Biochemist: The target is N-acetyltransferase GCN5 from Bacteroidota, with this sequence: MITTKRLTLRPIELKDSKDVYSYRSDAETNKYQGWSPKSINEIEEFISKNPKEFNKPTTWFQFVISENDSQTIIGDVGIHFIDKDQCELGITLAKNNHGKGFATESLKGVIDYLFNSLHKHRIITSIDPRNVASIKLVEALGLRKEAHFKKSLFFKGEWVDDIIYATLKKEWK

The starting minibinder is: MPMTDEEYERKKAEMLRSPEFRAFFAAYGPDGLRAALFFGGREAYRRLQELFLRTFEPEDLDEAARLLDRLIQDLIAAA

Predicted structure:
Amino acid sequence: MITTKRLTLRPIELKDSKDVYSYRSDAETNKYQGWSPKSINEIEEFISKNPKEFNKPTTWFQFVISENDSQTIIGDVGIHFIDKDQCELGITLAKNNHGKGFATESLKGVIDYLFNSLHKHRIITSIDPRNVASIKLVEALGLRKEAHFKKSLFFKGEWVDDIIYATLKKEWK
Amino acid sequence: MPMTDEEYERKKAEMLRSPEFRAFFAAYGPDGLRAALFFGGREAYRRLQELFLRTFEPEDLDEAARLLDRLIQDLIAAA
């Protein structure tokens, strides 16, 4: 469990399926994602396979983000534990929760936890450069652009670019 | 000229036995494909599509999209 001023991040649970389906099935929200769930059952199947063990190398662990005042699920954060020392992050927010600083607050809380409590060395994100909102988010957090791969990914019927942003524990404040 | 079901299954089996797929599975674990799809884990997705394109050799972008979608659905169902 990770707590910020306005938000609580906790492991995703089956009871979250309806809420997660609601925003993940939205076409605009999933535009840059590889999966567009067709039913709540698909979300339930995904949730049932969330790892039982946290921080295990090679695993992918999903949190939901809830607003403290309302207990409303506003999105989710995924953590890929690449190895003992490195993680990849991704975040999805429901559209009606954009523009309130929630994504920044969520990722700052997660990155603080990964560096300070789990002693990770390096954290990365991979972003389609057309996803301007995600670019702005990671730059506002102070992540550094490390690479821009031109037309390196065949995604949803087209070749697209891939930009890697990263931060080291030493760089993070 | 659409790939027959027999050709598809043969290509899928070839891909699944390849050293490159074994490396992908070892690196991402049993949930790597699922995480790449749900999470937008673009590196995992990139590695999978490289294996797909090399093995299936689709004739055009429309065929590539249909076959890759079918393959992803099959791999998710098996996981």
């Amino acid at each position: 469990m990770i707590t910020t001023k306005r938000l609580t991040l906790r492991p995703i649970e089956l009871k979250d399926s309806k809420d997660v389906y609601s925003y993940r099935s939205d076409a605009e929200t999933n535009k840059y994602q590889g999966w567009s769930p067709k039913s709540i059952n698909e979300i339930e199947e995904f949730i049932s396979k969330n790892p039982k063990e946290f921080n295990k190398p090679t695993t992918w662990f999903q949190f939901v983000i809830s607003e403290n005042d309302s207990q409303t699920i506003i999105g989710d954060v995924g953590i890929h534990f690449i190895d003992k020392d490195q993680c990849e992050l991704g975040i999805t927010l429901a559209k009606n929760n954009h523009g309130k600083g929630f994504a920044t607050e969520s990722l700052k809380g997660v990155i603080d936890y990964l560096f300070n409590s789990l002693h990770k060395h390096r954290i990365i994100t991979s972003i389609d450069p057309r996803n301007v909102a995600s670019i702005k988010l990671v730059e506002a957090l102070g992540l550094r652009k490390e690479a821009h791969f031109k037309k390196s990914l065949f995604f949803k019927g087209e070749w697209v670019d891939d930009i890697i942003y990263a931060t080291l524990k030493k760089e993070w404040k | 000229m659409p790939m027959t079901d027999e050709e598809y299954e043969r290509k899928k089996a070839e891909m699944l036995r390849s050293p490159e797929f074994r490396a992908f599975f070892a690196a991402y674990g049993p949930d790597g494909l699922r995480a790449a799809l749900f999470f937008g884990g673009r590196e995992a997705y990139r590695r999978l599509q490289e294996l797909f394109l090399r093995t299936f050799e689709p004739e055009d972008l429309d065929e590539a999209a249909r076959l890759l979608d079918r393959l992803i659905q099959d791999l998710i169902a098996a996981a």

Structural biologist: The structures and the effects of every change come from computer predictions, not measurements.

Biochemist: The first trial is p.Phe39Tyr, in the binder's helix 3, where the phenylalanine rests against target Trp60, Gly78, Leu89 and Gly90. What happens?

Structural biologist: Computed binding stays about level, so the starting sequence remains the working design. The variant cannot be placed reliably on the target, leaving the added hydroxyl's role unknown.

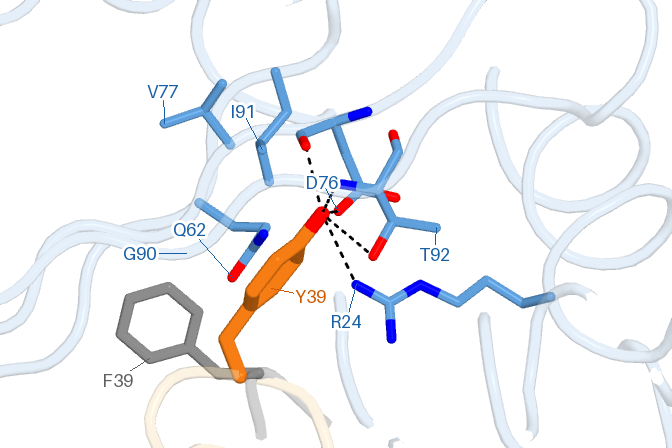
The p.Phe39Tyr change near target Arg24, Gln62 and Gly90, with the old side chain gray, the new one orange and target residues blue. Here and below, any dashes link polar atoms that lie close in one sampled model; some don't hold up in repeat predictions, and the text doesn't count them.

Biochemist: What about p.Arg34Met + p.Phe39Ile + p.Leu61Phe? Binder Arg34 in helix 3 touches target Phe46 and the similarly charged Lys49, while binder Leu61 in helix 5 touches target Phe154.

Structural biologist: Predicted affinity hardly moves, and none is kept. Met34 meets target Phe46 and Trp60, Ile39 meets target Gly78 and His80, and Phe61 spans target Phe154 and Trp159. Relief of charge repulsion might offset lost aromatic packing.

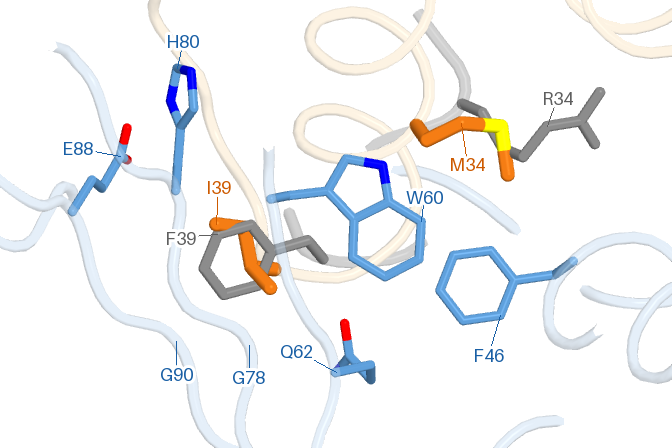
The p.Phe39Ile + p.Arg34Met changes beside target Phe46, Trp60, Gly78 and His80.

Biochemist: And p.Ala64Val, where the helix 5 alanine lies against target Phe154?

Structural biologist: It is an equivalent predicted binder, so alanine stays. Valine touches the same ring, and binder Phe38 picks up target Ile43, with no evident benefit.

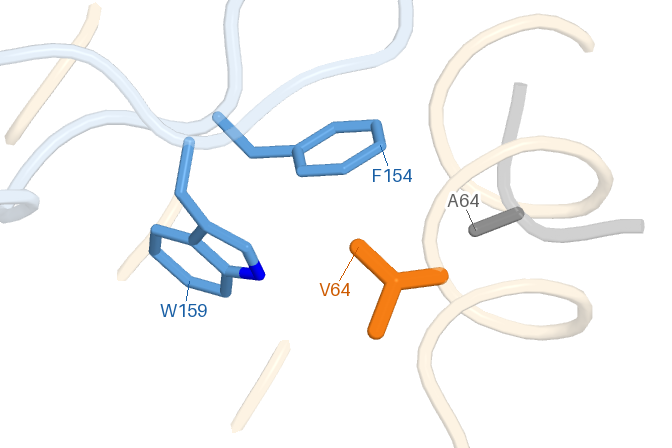
The p.Ala64Val change with target Phe154 and Trp159.

Biochemist: In helix 4, binder Arg42 hydrogen-bonds to target Ser126 and the Asp161 backbone, touches Asp128 and Leu153, and forms a salt bridge with Asp162. What does p.Arg42Glu do?

Structural biologist: It is expected to reduce affinity and is dropped. No dependable binding geometry emerges, but a negative side chain would probably lose the salt bridge and be repelled by those aspartates.

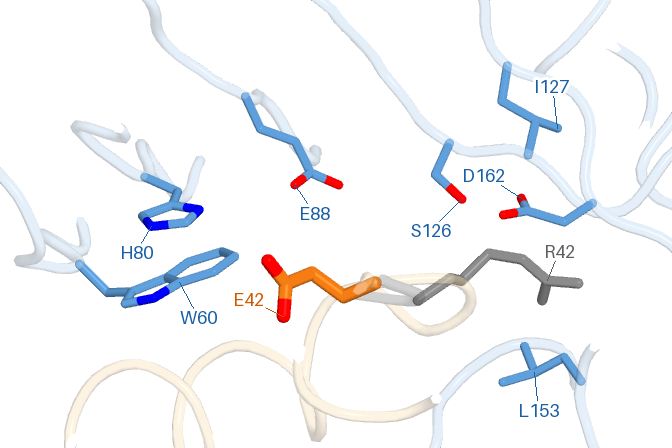
The p.Arg42Glu change near target Ser126, Leu153 and Asp162.

Biochemist: How about p.Phe39Tyr + p.Gly41Asn + p.Ala79Asp? In the binder's loops, Gly41 grazes target Trp60 and Glu88, and Ala79's backbone hydrogen-bonds to target Lys49.

Structural biologist: Computed binding is much the same, and the working design stands. The modelled placement is too uncertain to interpret the new side chains.

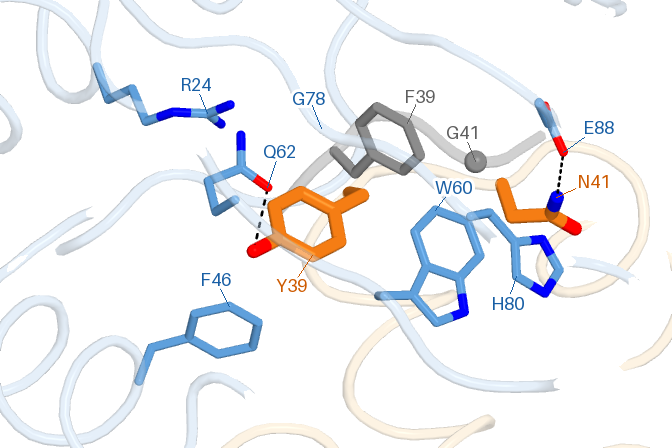
The p.Phe39Tyr + p.Gly41Asn changes with target Trp60, His80 and Glu88.

Biochemist: What comes of p.Leu61Asn, replacing the leucine beside target Phe154 with a polar residue?

Structural biologist: It is expected to enhance affinity and joins the working design. Asparagine keeps the Phe154 contact, and binder Phe38 gains target Ile43, though that also happens with p.Ala64Val. Perhaps position 61 is exposed enough to favor an amide over a hydrocarbon.

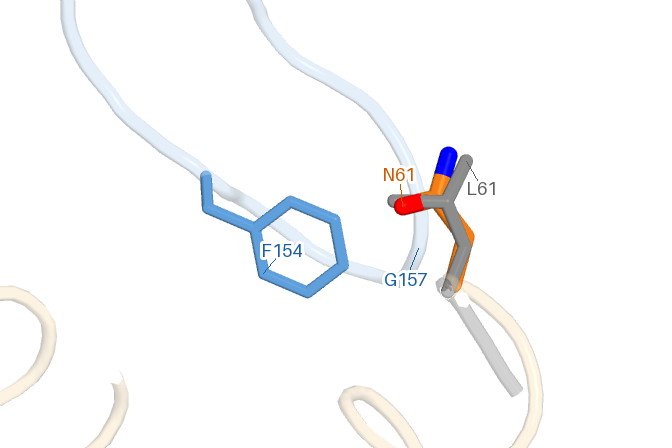
The p.Leu61Asn change beside target Phe154 and Gly157.

Biochemist: Next is p.Phe38Leu + p.Tyr45Asn + p.Ile72Lys. Binder Phe38 in helix 3 nestles against target Trp35, Ile43 and Phe46, and binder Tyr45 in helix 4 against target Leu153 and Phe155. Ile72 in helix 5 has no steady partner.

Structural biologist: This is a poorer predicted binder and is discarded. Its position on the target is unclear. Removing two aromatic rings plausibly costs packing, but no single change can be blamed.

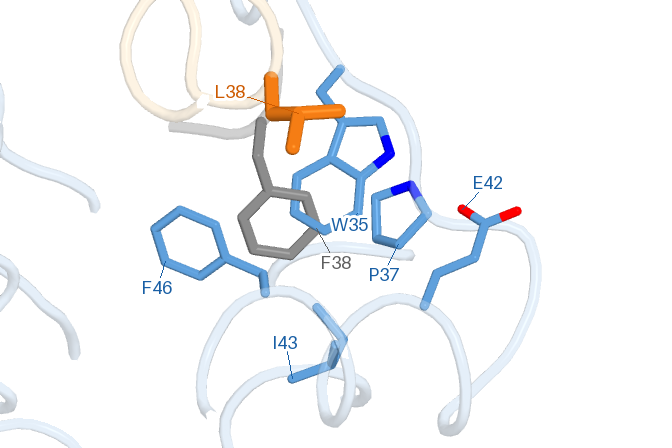
The p.Phe38Leu change among target Trp35, Ile43 and Phe46.

Biochemist: And p.Arg34Gln + p.Leu37Met + p.Glu43Asp? Binder Arg34 still neighbors target Phe46 and Lys49, Leu37 in helix 3 skims target Gly34 and Trp35, and Glu43 in helix 4 just reaches target Glu88.

Structural biologist: Predicted affinity is essentially unchanged, so none carries forward. Gln34 hydrogen-bonds to target Lys49, Met37 settles onto target Gly34 and Trp35, and Asp43 has no lasting contact. Attractive-looking contacts need not add up to a gain.

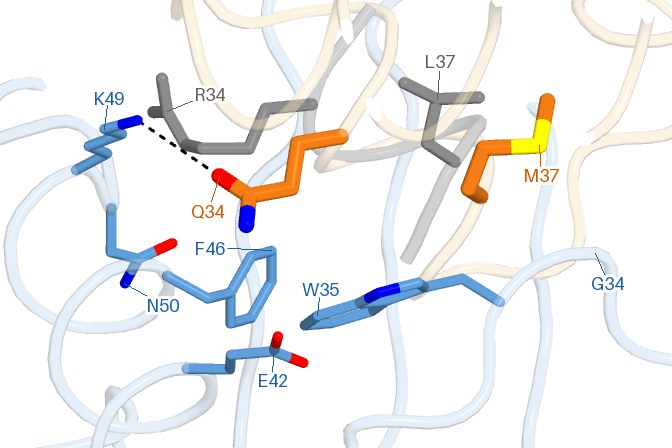
The p.Arg34Gln + p.Leu37Met changes with target Gly34, Trp35, Phe46 and Lys49.

Biochemist: What about p.Glu43Arg, reversing the charge next to target Glu88?

Structural biologist: Computed binding holds steady, and the change is not kept. The arginine leans on target Ile124 without forming a salt bridge to Glu88.

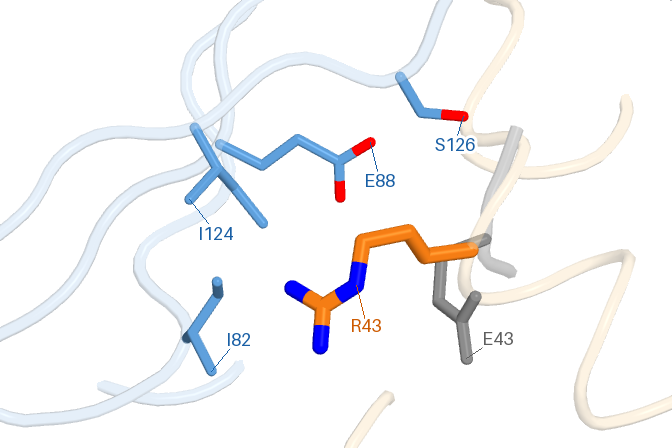
The p.Glu43Arg change near target Glu88 and Ile124.

Biochemist: Binder Phe25, in helix 2, makes no consistent contact with the target. What does p.Phe25Glu do?

Structural biologist: Computed binding goes up sharply, making this the working design. The glutamate has no steady partner either. Binder Ala35 gains target Phe46, binder Phe38 gains target Glu42, and the hydrogen bond to target Arg24 passes from the backbone of Phe38 to that of Phe39. Helix 3 may sit differently, though the contacts do not explain why.

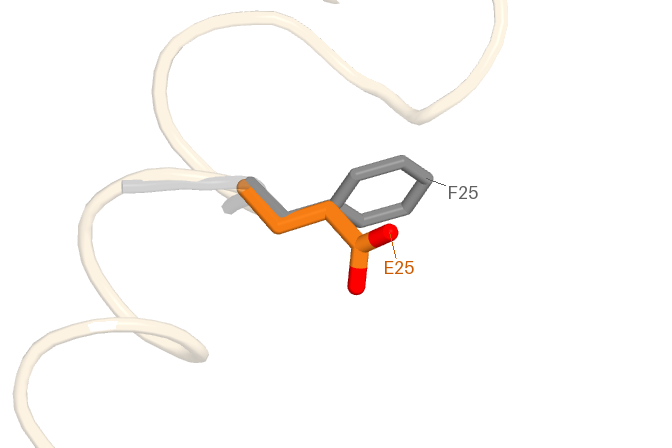
The p.Phe25Glu change, with no target residue close enough to draw.

Biochemist: Then comes p.Gly29Asp + p.Phe38Ala + p.Asn61Leu. Binder loop residue Gly29 brushes target Thr58, and Phe38 contacts target Trp35, Glu42, Ile43 and Phe46. Binder Asn61 touches target Phe154 and now hydrogen-bonds to the Gly157 backbone.

Structural biologist: The set is predicted to destabilize the complex and is dropped. Asp29 makes backbone hydrogen bonds with target Thr58, but Ala38 retains only target Trp35 and Phe46, and Leu61 lacks the bond to Gly157. Those losses probably outweigh the gain.

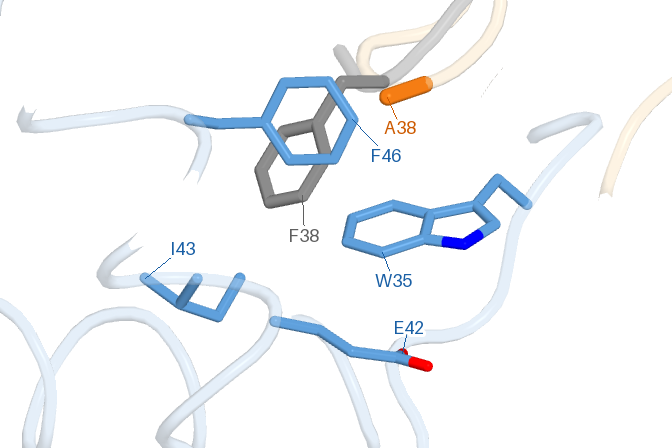
The p.Phe38Ala change with target Trp35, Glu42, Ile43 and Phe46.

Biochemist: How does p.Tyr28Asp + p.Asp31Asn + p.Phe39Val fare? Binder Tyr28 in helix 2 rests on target His80, loop residue Asp31 has no regular partner, and Phe39 now lies against target Arg24, Phe46, Trp60 and Gln62.

Structural biologist: It is a far poorer predicted binder, so the working design stands. Asp28 only grazes the target, Asn31 reaches target Lys49 and the Phe46 backbone, and Val39 contacts just target Trp60 and Gly78. Lost aromatic packing is a likely cause, but the earlier set containing p.Phe39Ile is tolerated, so position 39 may not be responsible alone.

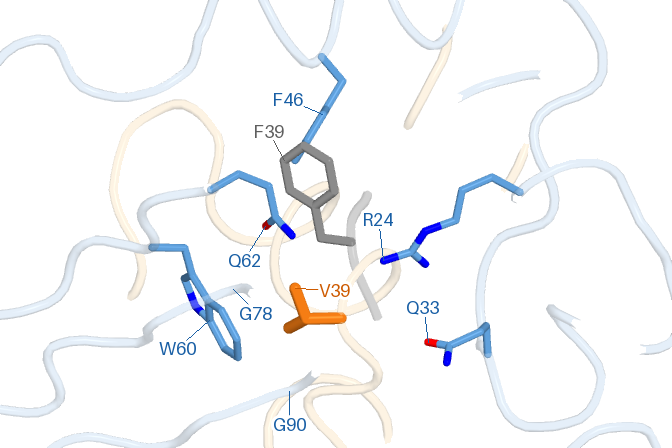
The p.Phe39Val change near target Arg24, Phe46, Trp60 and Gly78.

Biochemist: What about p.Glu43Arg + p.Gln49Thr + p.Ala64Arg? Binder Glu43 skims target Glu88, and Ala64 touches target Phe154. Binder Gln49 in helix 4 contacts target Leu153 and Phe154, hydrogen-bonding to the latter's backbone.

Structural biologist: Together they are predicted to stabilize the complex, and all enter the working design. Arg43 now forms a salt bridge with target Glu88, Thr49 touches target Phe154 without the hydrogen bond, and Arg64 spans target Phe154 and Trp159. Binder Arg46 also pairs with target Asp162. Charge pairing and arginine's ability to lie against aromatic rings may both help, though p.Glu43Arg alone gave no gain in an earlier working design.

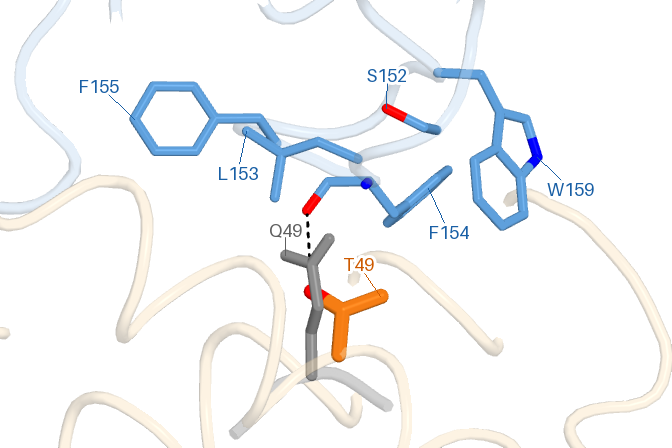
The p.Gln49Thr change beside target Leu153, Phe154 and Trp159.

Biochemist: And p.Glu59Asp, shortening a binder loop residue with no steady target contact?

Structural biologist: Computed binding goes down, so glutamate stays. Aspartate has no partner either, but binder Phe38 loses target Pro37 and Glu42, and the bond to target Arg24 returns to Phe38's backbone. The effect appears indirect, and its cause is unclear.

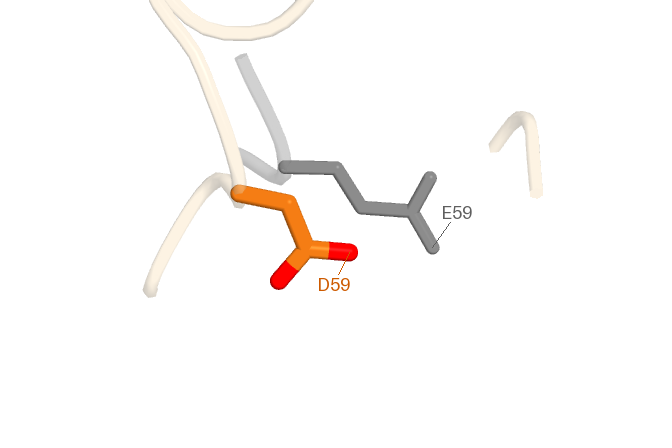
The p.Glu59Asp change, with no target residue near enough to show.

Biochemist: Next is p.Asp31Ala + p.Gly41Ser + p.Tyr45Met. Binder Asp31 now touches target Lys49, and Gly41 brushes target Trp60 and Glu88. Binder Tyr45 contacts target Gly34 and Phe155, hydrogen-bonding to the glycine's backbone.

Structural biologist: The combination is expected to reduce affinity and is not kept. Ser41 gains a hydrogen bond to target Glu88, but Ala31 scarcely reaches target Lys49 and Met45 only skims target Leu153. Losing tyrosine's ring and hydroxyl may matter, although neither trial replacing it isolates that change.

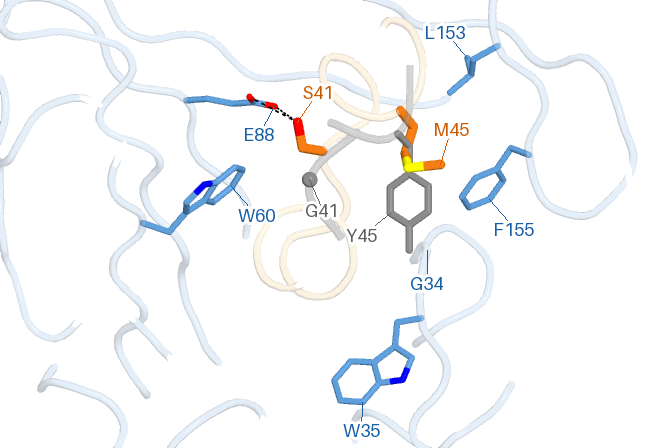
The p.Tyr45Met + p.Gly41Ser changes with target Gly34, Glu88, Leu153 and Phe155.

Biochemist: What does p.Phe24Leu + p.Arg47Leu + p.Leu75Ile do? These sit in binder helices 2, 4 and 5, and none consistently touches the target.

Structural biologist: It gives a better predicted binder, which becomes the working design. The new residues also lack steady target contacts. Elsewhere, binder Tyr28 gains target Trp60, Ala35 regains target Phe46, and Gly29 bonds backbone to backbone with target Thr58, while binder Arg43 loses its salt bridge. Altered packing within the binder may be responsible.

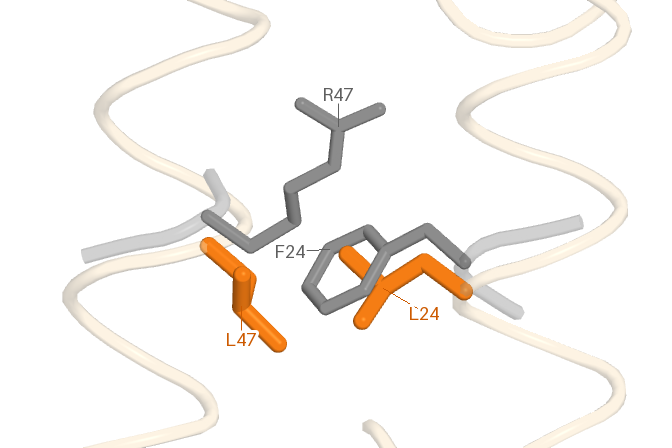
The p.Phe24Leu + p.Arg47Leu changes, with no target residue within drawing range.

Biochemist: And p.Arg43Ala? This binder arginine touches target Glu88 and hydrogen-bonds to it through its own backbone.

Structural biologist: Predicted affinity is about the same, and arginine stays. Alanine preserves the backbone bond, suggesting that the long side chain contributes little here.

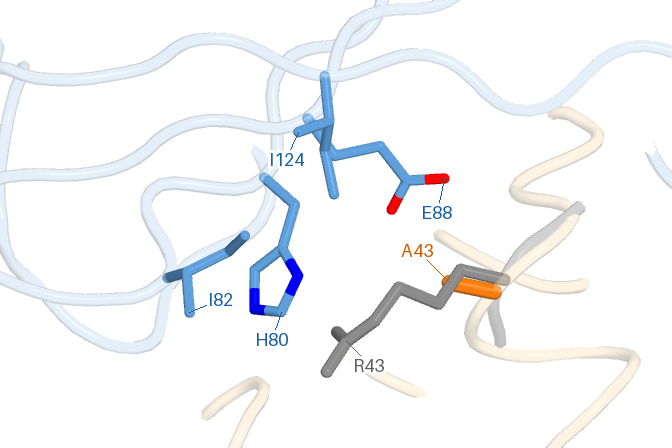
The p.Arg43Ala change near target His80, Ile82, Glu88 and Ile124.

Biochemist: Which design is best overall?

Structural biologist: The one carrying p.Phe24Leu + p.Phe25Glu + p.Glu43Arg + p.Arg47Leu + p.Gln49Thr + p.Leu61Asn + p.Ala64Arg + p.Leu75Ile. It is a far better predicted binder than the start, with a confidently modelled interface. Its sequence is: MPMTDEEYERKKAEMLRSPEFRALEAAYGPDGLRAALFFGGRRAYRLLTELFLRTFEPEDNDERARLLDRLIQDIIAAA

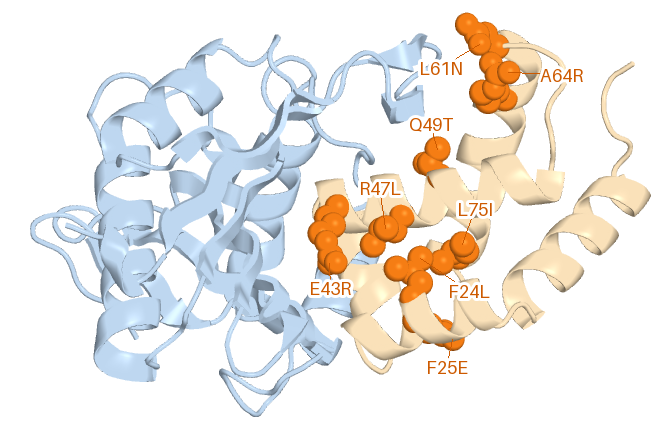
The whole final complex, with the target pale blue, the binder pale orange and side chains that differ from the start as orange spheres.

Biochemist: So what does this target want from a binder?

Structural biologist: The predictions favor an aromatic center, with binder Phe38 against target Trp35, Ile43 and Phe46, and binder Phe39 against target Arg24, Phe46 and Gln62. Around it, binder Tyr28 covers target Trp60 and His80, and binder Tyr45 covers target Leu153 and Phe155. The evidence for these rings comes mostly from combined changes, and position 39 shows some tolerance.

They also favor positive charge at binder Arg42 and Arg46, facing target Asp162. Near target Phe154, asparagine is preferred to leucine at binder position 61, and a long arginine at 64 reaches target Trp159 as well. Position 43 accepts quite different side chains.

Positions without direct contact deserve attention too: glutamate at 25 brings a large predicted gain, and glutamate is preferred to aspartate at 59. The predictions argue against negative charge at binder position 42, and against sets of changes that strip the aromatic rings from 28, 38 or 45.